The target is AP-4-A phosphorylase.

Target sequence: MENIFAPWRMQYISVSKEQEGCIFCDFPKEDRDEERLILFRGRSCFVILNAFPYNPGHLMVAPYRHTCEYEGLEDVELFEMHRVAGRCIEALKRAMHPQGFNLGVNLGKVAGAGFDGHLHLHVVPRWNGDTNFMPVFTDVRVVAEELGATYRKLRDCWI

Starting minibinder sequence: SEKERREKFEKELTKLVVVFKLHRFFNKRYNGMSEEQEKQLIENYIKLYKKLFEKYGMSDKEFEEFLKDFLEVIQ

The two are predicted to dock like this:
């Protein structure tokens, strides 16, 4: 057996070793907002477009501080995160005309927060009939182009 | 050429398998993914890979061998 590993298998294994960081900690430290899909930088929190959404236009509001304790958020964080969530809703309405929204936070591993999760508030736009749809990414370049277009549209509608 | 077609296929397959890993990881870590949603995600990517094999004229046997490896690796 001369070729023990297929190229996809080696690359698959290699990529998992690089996924140990926290995007909510790491991306705001960079100056690459469009590439990282950061829509807004507030005083204590920021807005980022979900790169692998179930629903298009799914936004996340996260404090800069890495914390998994909702009840431990500072008053300034609580106030700003929810004020900014309202701004997310306004931008989504102008850009995409959703029929409704879900707002929520996943806390703890059972709720899907990951091992040492960085708390973030989901702002999910909704349309009739979207509840059973699971997106399929058919081409990485097409997906990246669609995310970029969504990001720019939301940026243009951000007030 | 056949060699160029095979190389293009392998490159595209590798990209789509890496996208699956990132998609699965991101959703489990940041979006809250149930076991049912994860199963559906895996099934959707398997369909995508089957379409890619068909697009490049790969045999059903080759797809079955890939699928066996893929399911083993992603466990």
């Amino acid at each position: 057996m001369e070729n023990i590993f297929a190229p996809w298998r080696m690359q698959y294994i290699s990529v998992s070793k690089e996924q140990e960081g926290c995007i909510f900690c790491d991306f705001p430290k960079e100056d690459r907002d469009e590439e990282r899909l950061i829509l807004f930088r507030g005083r204590s929190c920021f807005v980022i477009l979900n790169a692998f959404p179930y629903n298009p236009g799914h936004l996340m509001v996260a404090p800069y501080r890495h914390t998994c304790e909702y009840e431990g958020l500072e008053d300034v964080e609580l106030f700003e995160m929810h004020r900014v969530a309202g701004r997310c809703i306004e931008a989504l309405k102008r850009a995409m005309h959703p029929q409704g929204f879900n707002l929520g936070v996943n806390l703890g591993k059972v709720a899907g927060a990951g091992f040492d999760g960085h708390l973030h508030l989901h702002v999910v736009p909704r349309w009739n009939g979207d509840t059973n749809f699971m997106p399929v990414f058919t081409d990485v370049r097409v997906v990246a182009e669609e995310l970029g277009a969504t990001y720019r549209k939301l940026r243009d509608c951000w007030i | 050429s056949e060699k160029e077609r095979r190389e293009k296929f392998e490159k595209e397959l590798t990209k789509l398998v890496v996208v699956f890993k990132l998609h699965r990881f991101f959703n489990k870590r940041y979006n809250g993914m149930s076991e049912e949603q994860e199963k559906q995600l895996i099934e959707n990517y398997i369909k995508l890979y089957k379409k890619l094999f068909e697009k490049y004229g790969m045999s059903d046997k080759e797809f079955e061998e890939f699928l066996k490896d893929f399911l083993e690796v992603i466990q």

All structures described here, and every gain, loss or lack of change in binding, are computed estimates rather than measurements.

## Variant 1: L22K and F25I

Both mutations lie in the binder's first helix, where L22 rests against target V15, Q19 and F52, and F25 against target Q19. The pair is predicted to boost binding, and this variant becomes the parent sequence. K22 only grazes V15 and F52, I25 keeps the Q19 contact, and binder N27 gains a hydrogen bond to target Y54. Less hydrophobic bulk may suit the surroundings of polar Q19, though neither mutation is tested alone.

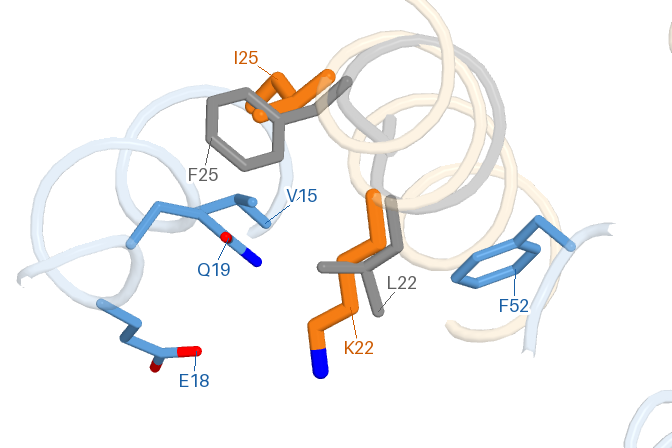
L22K and F25I near target V15, E18, Q19 and F52, with old side chains gray, new ones orange and target residues blue. In every panel, a dashed line is a polar contact in that particular model; the text counts only contacts that most of the models share.

## Variant 2: E12D and N27D

In helix 1, E12 sits near the like charge of target D139, and N27 hydrogen-bonds to target Y54. Computed binding is essentially unchanged, so the parent sequence stays. The shorter D12 has no consistent partner, and D27 preserves the bond. Any relief from repulsion may be offset by lost contacts between binder G32 and Q37 and target Y54.

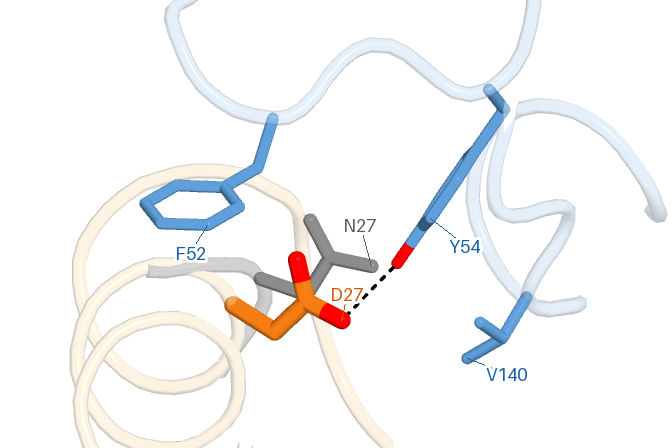
N27D beside target F52, Y54 and V140.

## Variant 3: K22S and Y30E

Binder K22 brushes target V15 and F52. Y30, near the end of helix 1, lies against target I23 and F24 and forms backbone-mediated hydrogen bonds with target I23 and H120. The variant scores far below the parent sequence. It cannot be placed reliably on the target, so its contacts are unknown. Putting a carboxylate where a ring covered hydrophobic residues is a plausible cause, but K22S may contribute.

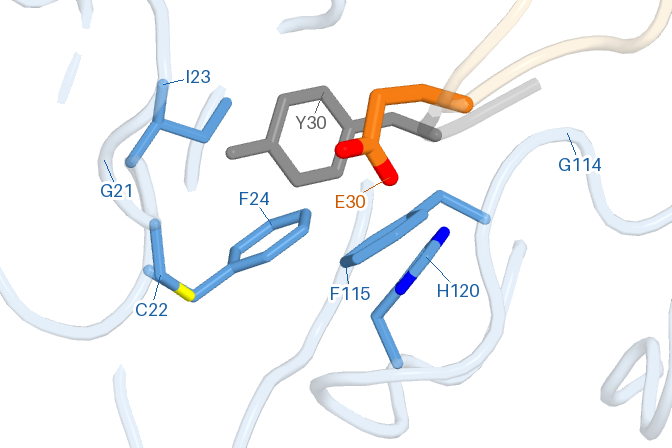
Y30E with target residues including I23, F24 and H120.

## Variant 4: V17Y and Q37S

V17 in helix 1 nestles against target W8 and Y12, while Q37 in helix 2 meets target Y54. Computed binding goes down. Y17 reaches target M10, I13 and V15 instead, and S37 scarcely meets Y54. Binder T14, V18 and F20 also lose packing, which suggests that tyrosine is too large here and displaces its neighbors.

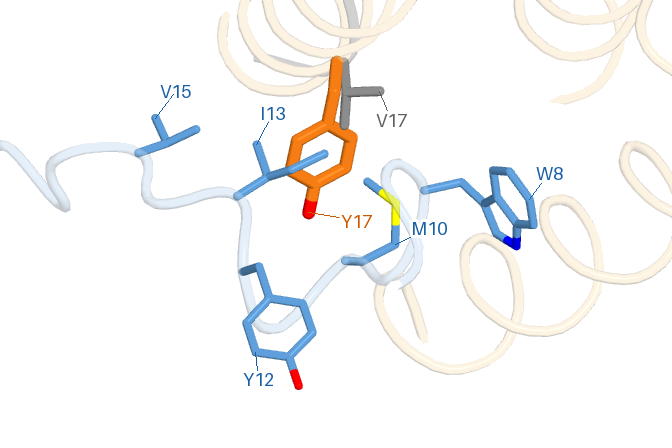
V17Y among target W8, M10, Y12, I13 and V15.

## Variant 5: N27W and L48M

Binder N27 hydrogen-bonds to target Y54, and L48 in helix 2 contacts target V136 and F137. The variant scores level with the parent sequence and is not kept. W27 spreads over target F52, Y54 and M134 and bonds to the F52 backbone, while M48 keeps leucine's partners. Both positions appear tolerant, and the added contact area brings no evident benefit.

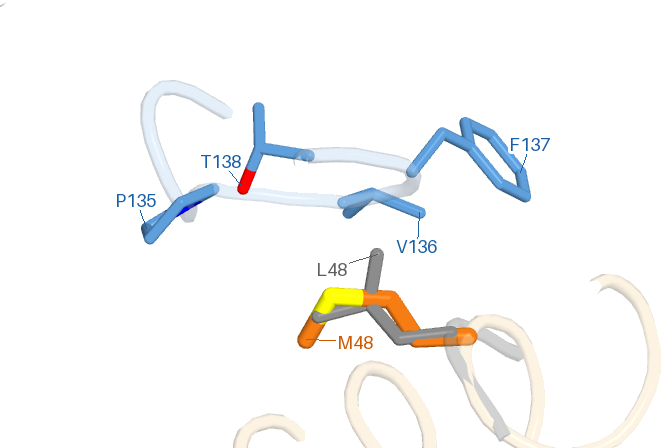
L48M beside target P135, V136, F137 and T138.

## Variant 6: V19Y and V73L

V19 in helix 1 touches target V140, and V73 in helix 3 touches target W8, R9 and Y12. Computed binding goes up, and both mutations enter the parent sequence. Each larger side chain keeps its old partners, with Y19 adding target F52 and L73 adding target I13. Either or both may fill hydrophobic space that valine leaves open.

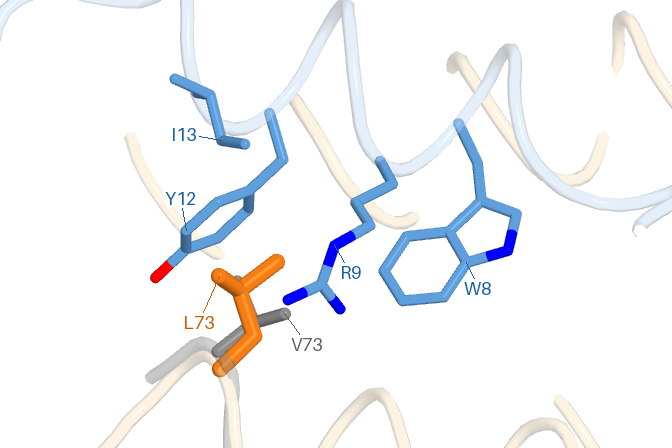
V73L among target W8, R9, Y12 and I13.

## Variant 7: E10D and F26H

In helix 1, E10 has no lasting target contact, whereas F26 leans on target I23 and F52. Predicted binding holds steady, and the parent sequence is retained. D10 meets target P7. H26 stays against F52 and exchanges the I23 contact for a hydrogen bond to target N50, so a polar ring may recover through bonding what it loses in packing.

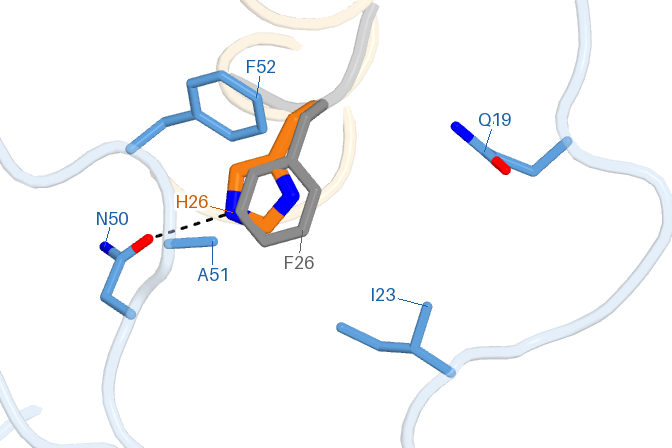
F26H with target Q19, I23, N50, A51 and F52.

## Variant 8: K28N and N44Y

K28 in helix 1 skims target G112, and N44 in helix 2 hydrogen-bonds to the backbone of target M134. The computed effect is neutral, and neither mutation is kept. N28 remains peripheral, while Y44 lies against target M134 and P135 and bonds to the P135 backbone. Losses elsewhere, including binder Y45 against target F137, may cancel the added packing.

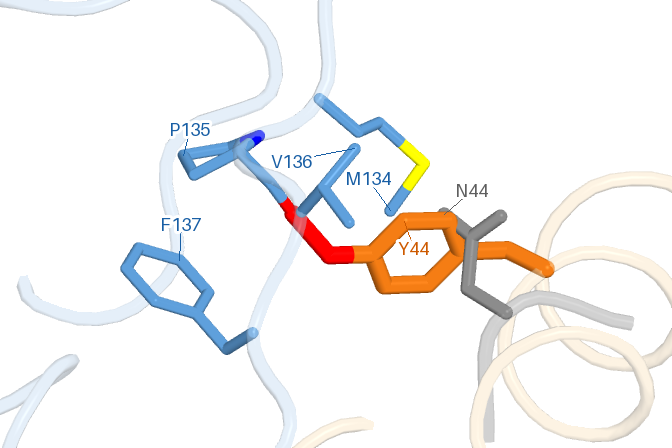
N44Y beside target M134, P135, V136 and F137.

## Variant 9: K21A and N27Q

K21 in helix 1 lies along target Y12 and V15 and hydrogen-bonds to their backbones, and binder N27 bonds to target Y54. Together the mutations are predicted to stabilize the complex, and both join the parent sequence. A21 touches only Y12, and Q27 bonds to the backbone of target F52. Binder Y19, K22 and I25 gain packing with target F137, V15 and S16, respectively. A smaller residue at 21 may let the helix settle closer, although glutamine's longer reach could also matter.

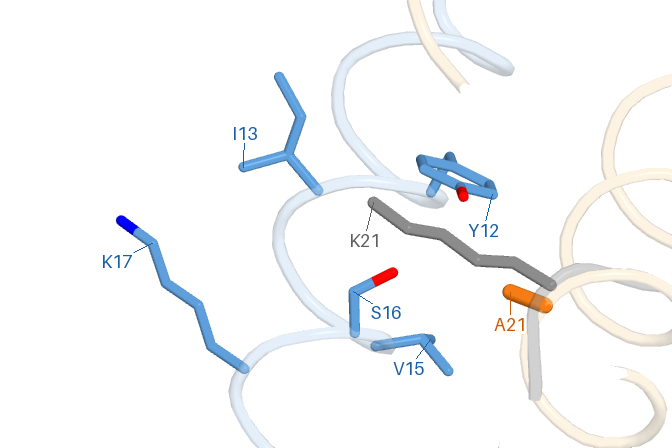
K21A with target Y12, I13, V15, S16 and K17.

## Variant 10: Y19K and K22D

Binder Y19 covers target F52, F137 and V140, and binder K22 rests on target V15 and F52. These mutations are predicted to diminish binding. K19 loses F137, while D22 loses V15 but hydrogen-bonds to target Q19. This largely nonpolar surface probably prefers a ring at 19, and lysine's long hydrocarbon stem to a short carboxylate at 22.

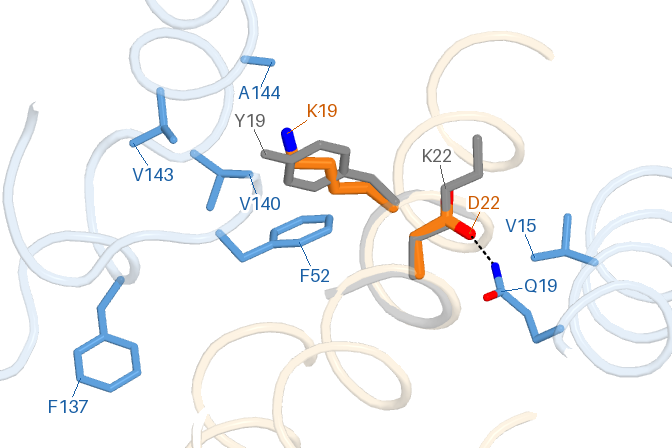
Y19K and K22D with target residues including V15, Q19, F52, F137 and V140.

## Variant 11: Y19L and I74Y

Binder Y19 contacts target F52, F137 and V140, and I74 in helix 3 sits against target Y12. Computed binding goes down sharply. L19 retains the same partners, while Y74 makes only glancing contact with Y12. Poorer fit at either site is possible, but these modest contact changes do not explain so large a drop.

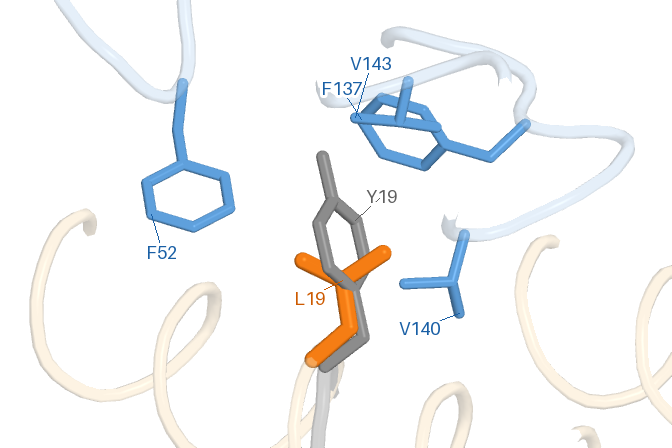
Y19L among target F52, F137, V140 and V143.

## Variant 12: K22L and L73I

Binder K22 meets target V15 and F52, and binder L73 spans target W8, R9, Y12 and I13. The pair is predicted to destabilize the complex severely, and no dependable binding arrangement emerges. Both L22 and a β-branched residue at 73, valine, were accommodated in the starting design, so the cause is unclear. Their effects may depend on the mutations adopted since.

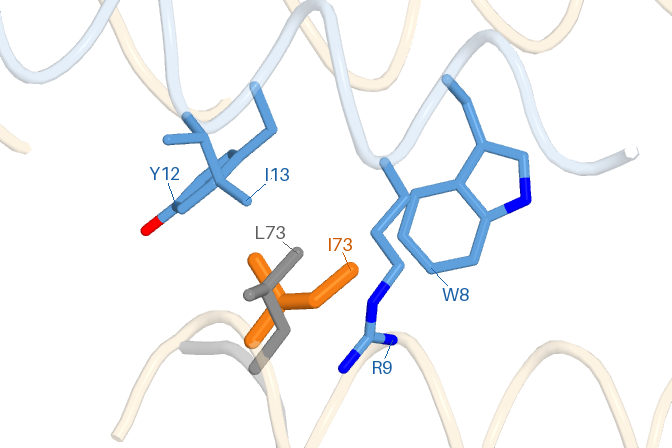
L73I with target W8, R9, Y12 and I13, with the variant superimposed on the pose of the parent sequence.

## Variant 13: F20M and F66Y

F20 in helix 1 contacts target Y12, and F66 in helix 3 contacts target W8. This variant scores far below the parent sequence, and its position on the target is too uncertain to assign contacts. Methionine removes a ring, and tyrosine adds a hydroxyl that is costly to bury. Either might disturb the aromatic cluster or the binder's own core.

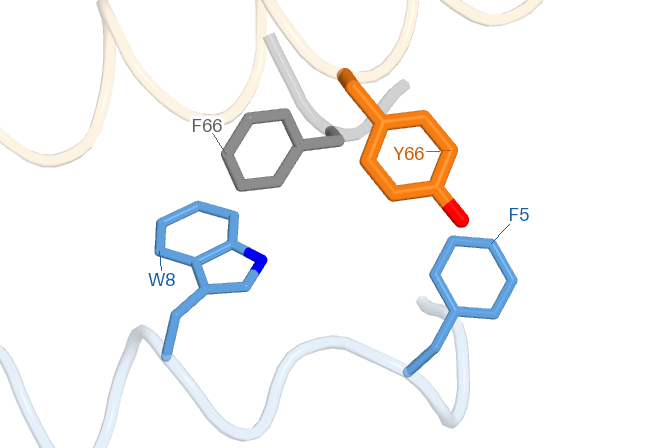
F66Y beside target F5 and W8.

## Variant 14: Y30H and L73D

Binder Y30 fits against target I23, F24 and H120, with backbone-mediated hydrogen bonds to target G21, I23, H120 and H122. Binder L73 covers target W8, R9, Y12 and I13. The mutations are predicted to diminish binding greatly. H30 touches target C22 and I23 and bonds to target D116, while D73 forms a salt bridge with R9 but loses I13. The new polar interactions apparently cannot replace the lost packing and backbone bonds.

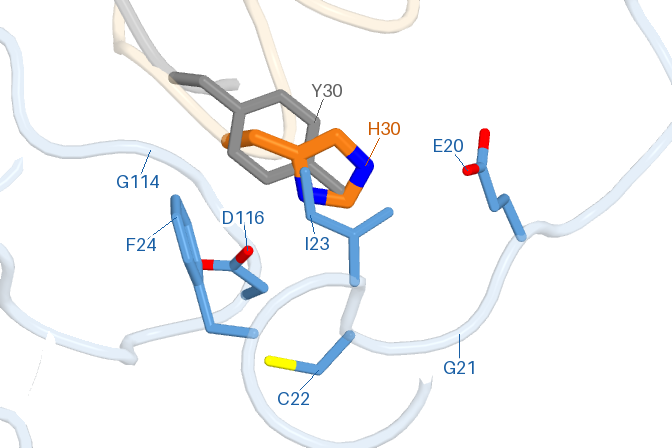
Y30H with target residues including G21, C22, I23, F24 and D116.

## Variant 15: Y19W and K28R

Binder Y19 lies over target F52, F137 and V140, while binder K28 brushes target G112 and G114. Computed binding hardly moves, leaving the parent sequence in place. W19 exchanges F137 for target V143, and R28 stays loosely engaged. A different large aromatic residue thus seems acceptable at 19.

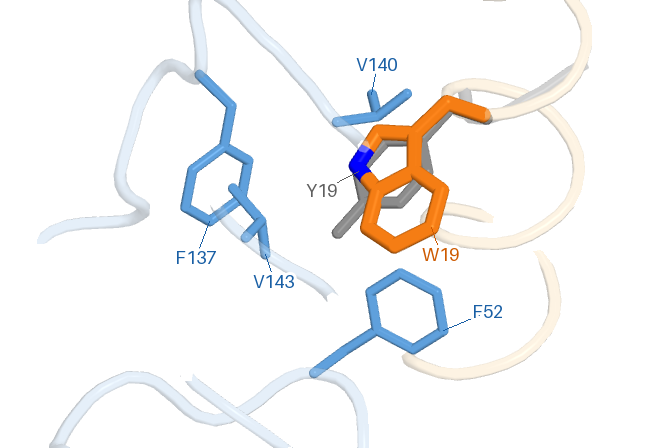
Y19W among target F52, F137, V140 and V143.

## Variant 16: F26L and G32S

Binder F26 is seated against target I23, N50, A51 and F52. G32, in the loop after helix 1, lightly touches target N106, A111 and G112. Computed binding goes down steeply. L26 retains only F52, S32 presses against G112, and binder R29 and Y30 pick up target F115. Leucine may underfill a site suited to a flat ring, or serine may reshape the loop.

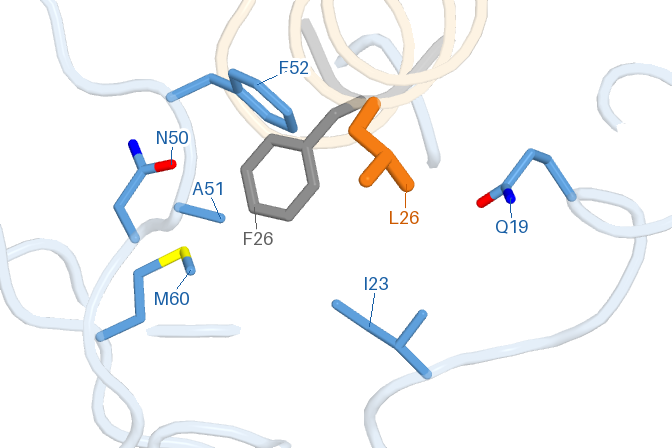
F26L with target Q19, I23, N50, A51, F52 and M60.

## Variant 17: K28Q and R29T

Near the end of helix 1, K28 grazes target G112 and G114, and R29 hydrogen-bonds to the backbone of target Q19, E20 and G21. The variant scores below the parent sequence. Q28 remains marginal, and T29 makes a backbone-to-backbone bond with G114 in place of arginine's bonds. Because other replacements at 28 are tolerated, losing arginine's reach is the likelier cause.

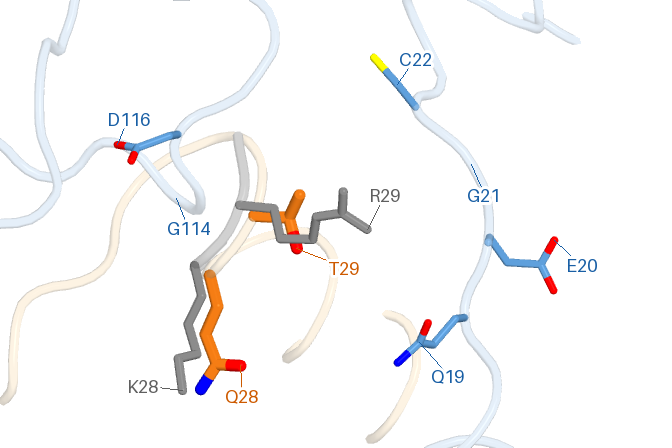
K28Q and R29T with target residues including Q19, E20, G21 and G114.

## Variant 18: I25F and G32E

Binder I25 contacts target S16 and Q19, and loop residue G32 just reaches target N106, A111 and G112. The combination is predicted to destabilize the complex. F25 keeps only Q19. E32 hydrogen-bonds to target N106 and H122, but binder R29 loses its bond to target E20 and binder Y30 its packing with target H120. Added bulk at either position may push these neighbors out of place.

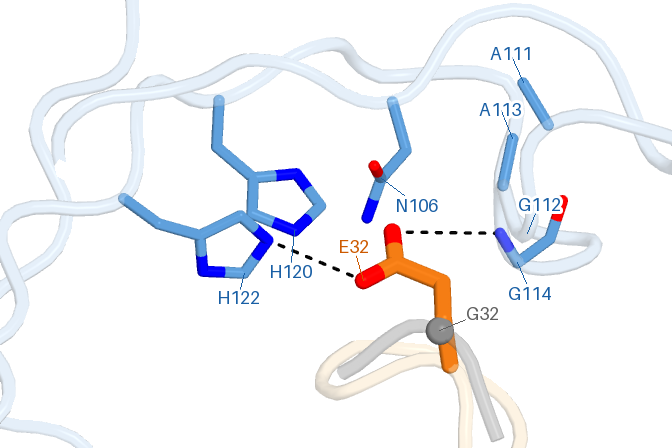
G32E with target residues including N106, G112, A113, H120 and H122.

## Variant 19: T14V and A21V

In helix 1, T14 touches target W8 and Q11 and hydrogen-bonds to the W8 backbone, while A21 meets target Y12. Computed binding goes down. V14 adds target P7 but loses the bond, and V21 adds target V15 and S16. The missing hydroxyl, or a branched residue holding the helix away at 21, may outweigh the extra contacts.

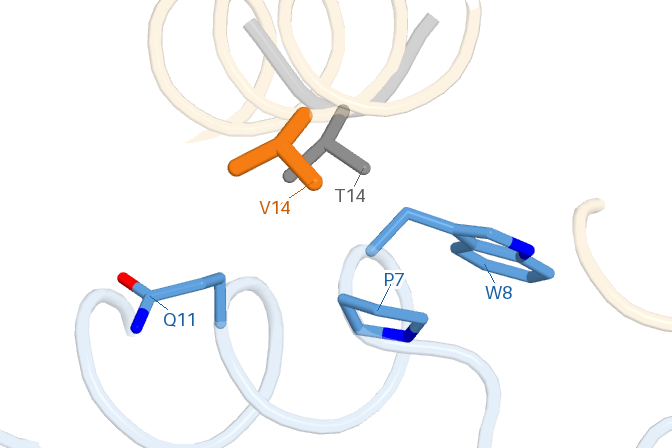
T14V beside target P7, W8 and Q11.

## The resulting design

The best design is variant 9, which carries V19Y, K21A, L22K, F25I, N27Q and V73L and scores far above the starting design in predicted binding.

Final sequence: SEKERREKFEKELTKLVVYFAKHRIFQKRYNGMSEEQEKQLIENYIKLYKKLFEKYGMSDKEFEEFLKDFLELIQ

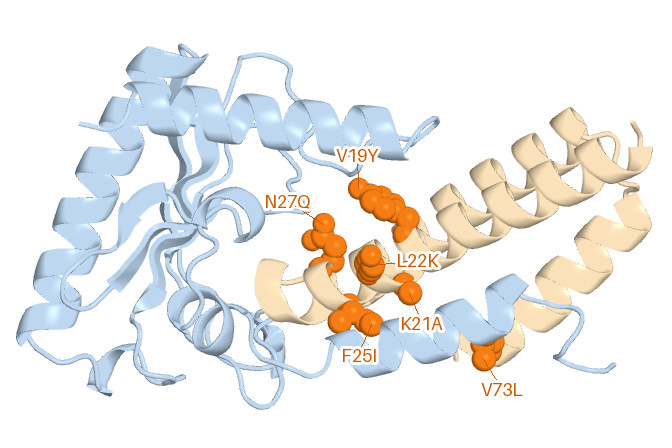
The whole final complex, with the target pale blue, the binder pale orange and side chains that differ from the start as orange spheres.

The predictions favor a binder whose first helix carries most of the interface, with helix 3 helping to enclose target W8 and Y12. Because the mutations come in pairs, preferences at single positions remain inferences. Around these target rings, the favored binder has a hydrogen-bonding threonine at 14, compact residues at 17 and 21, phenylalanines at 20 and 66, leucine at 73 and isoleucine at 74.

Near target F52, the models favor a large aromatic residue at binder position 19, lysine at 22 and a flat ring at 26, with isoleucine at 25 facing target S16 and Q19. Binder R29 and Y30 appear to anchor the helix end to the backbone of target Q19 through I23, followed by glycine at binder position 32. Binder positions 27, 28, 44 and 48 accept more variety, with glutamine at 27 in the best design.

The predictions argue against charges at binder positions 19, 30 and 73, extra bulk at 17, 21, 25 and 32, and the removal of interface rings. Added contacts alone are a poor guide, since they bring no predicted gain when they displace these anchors.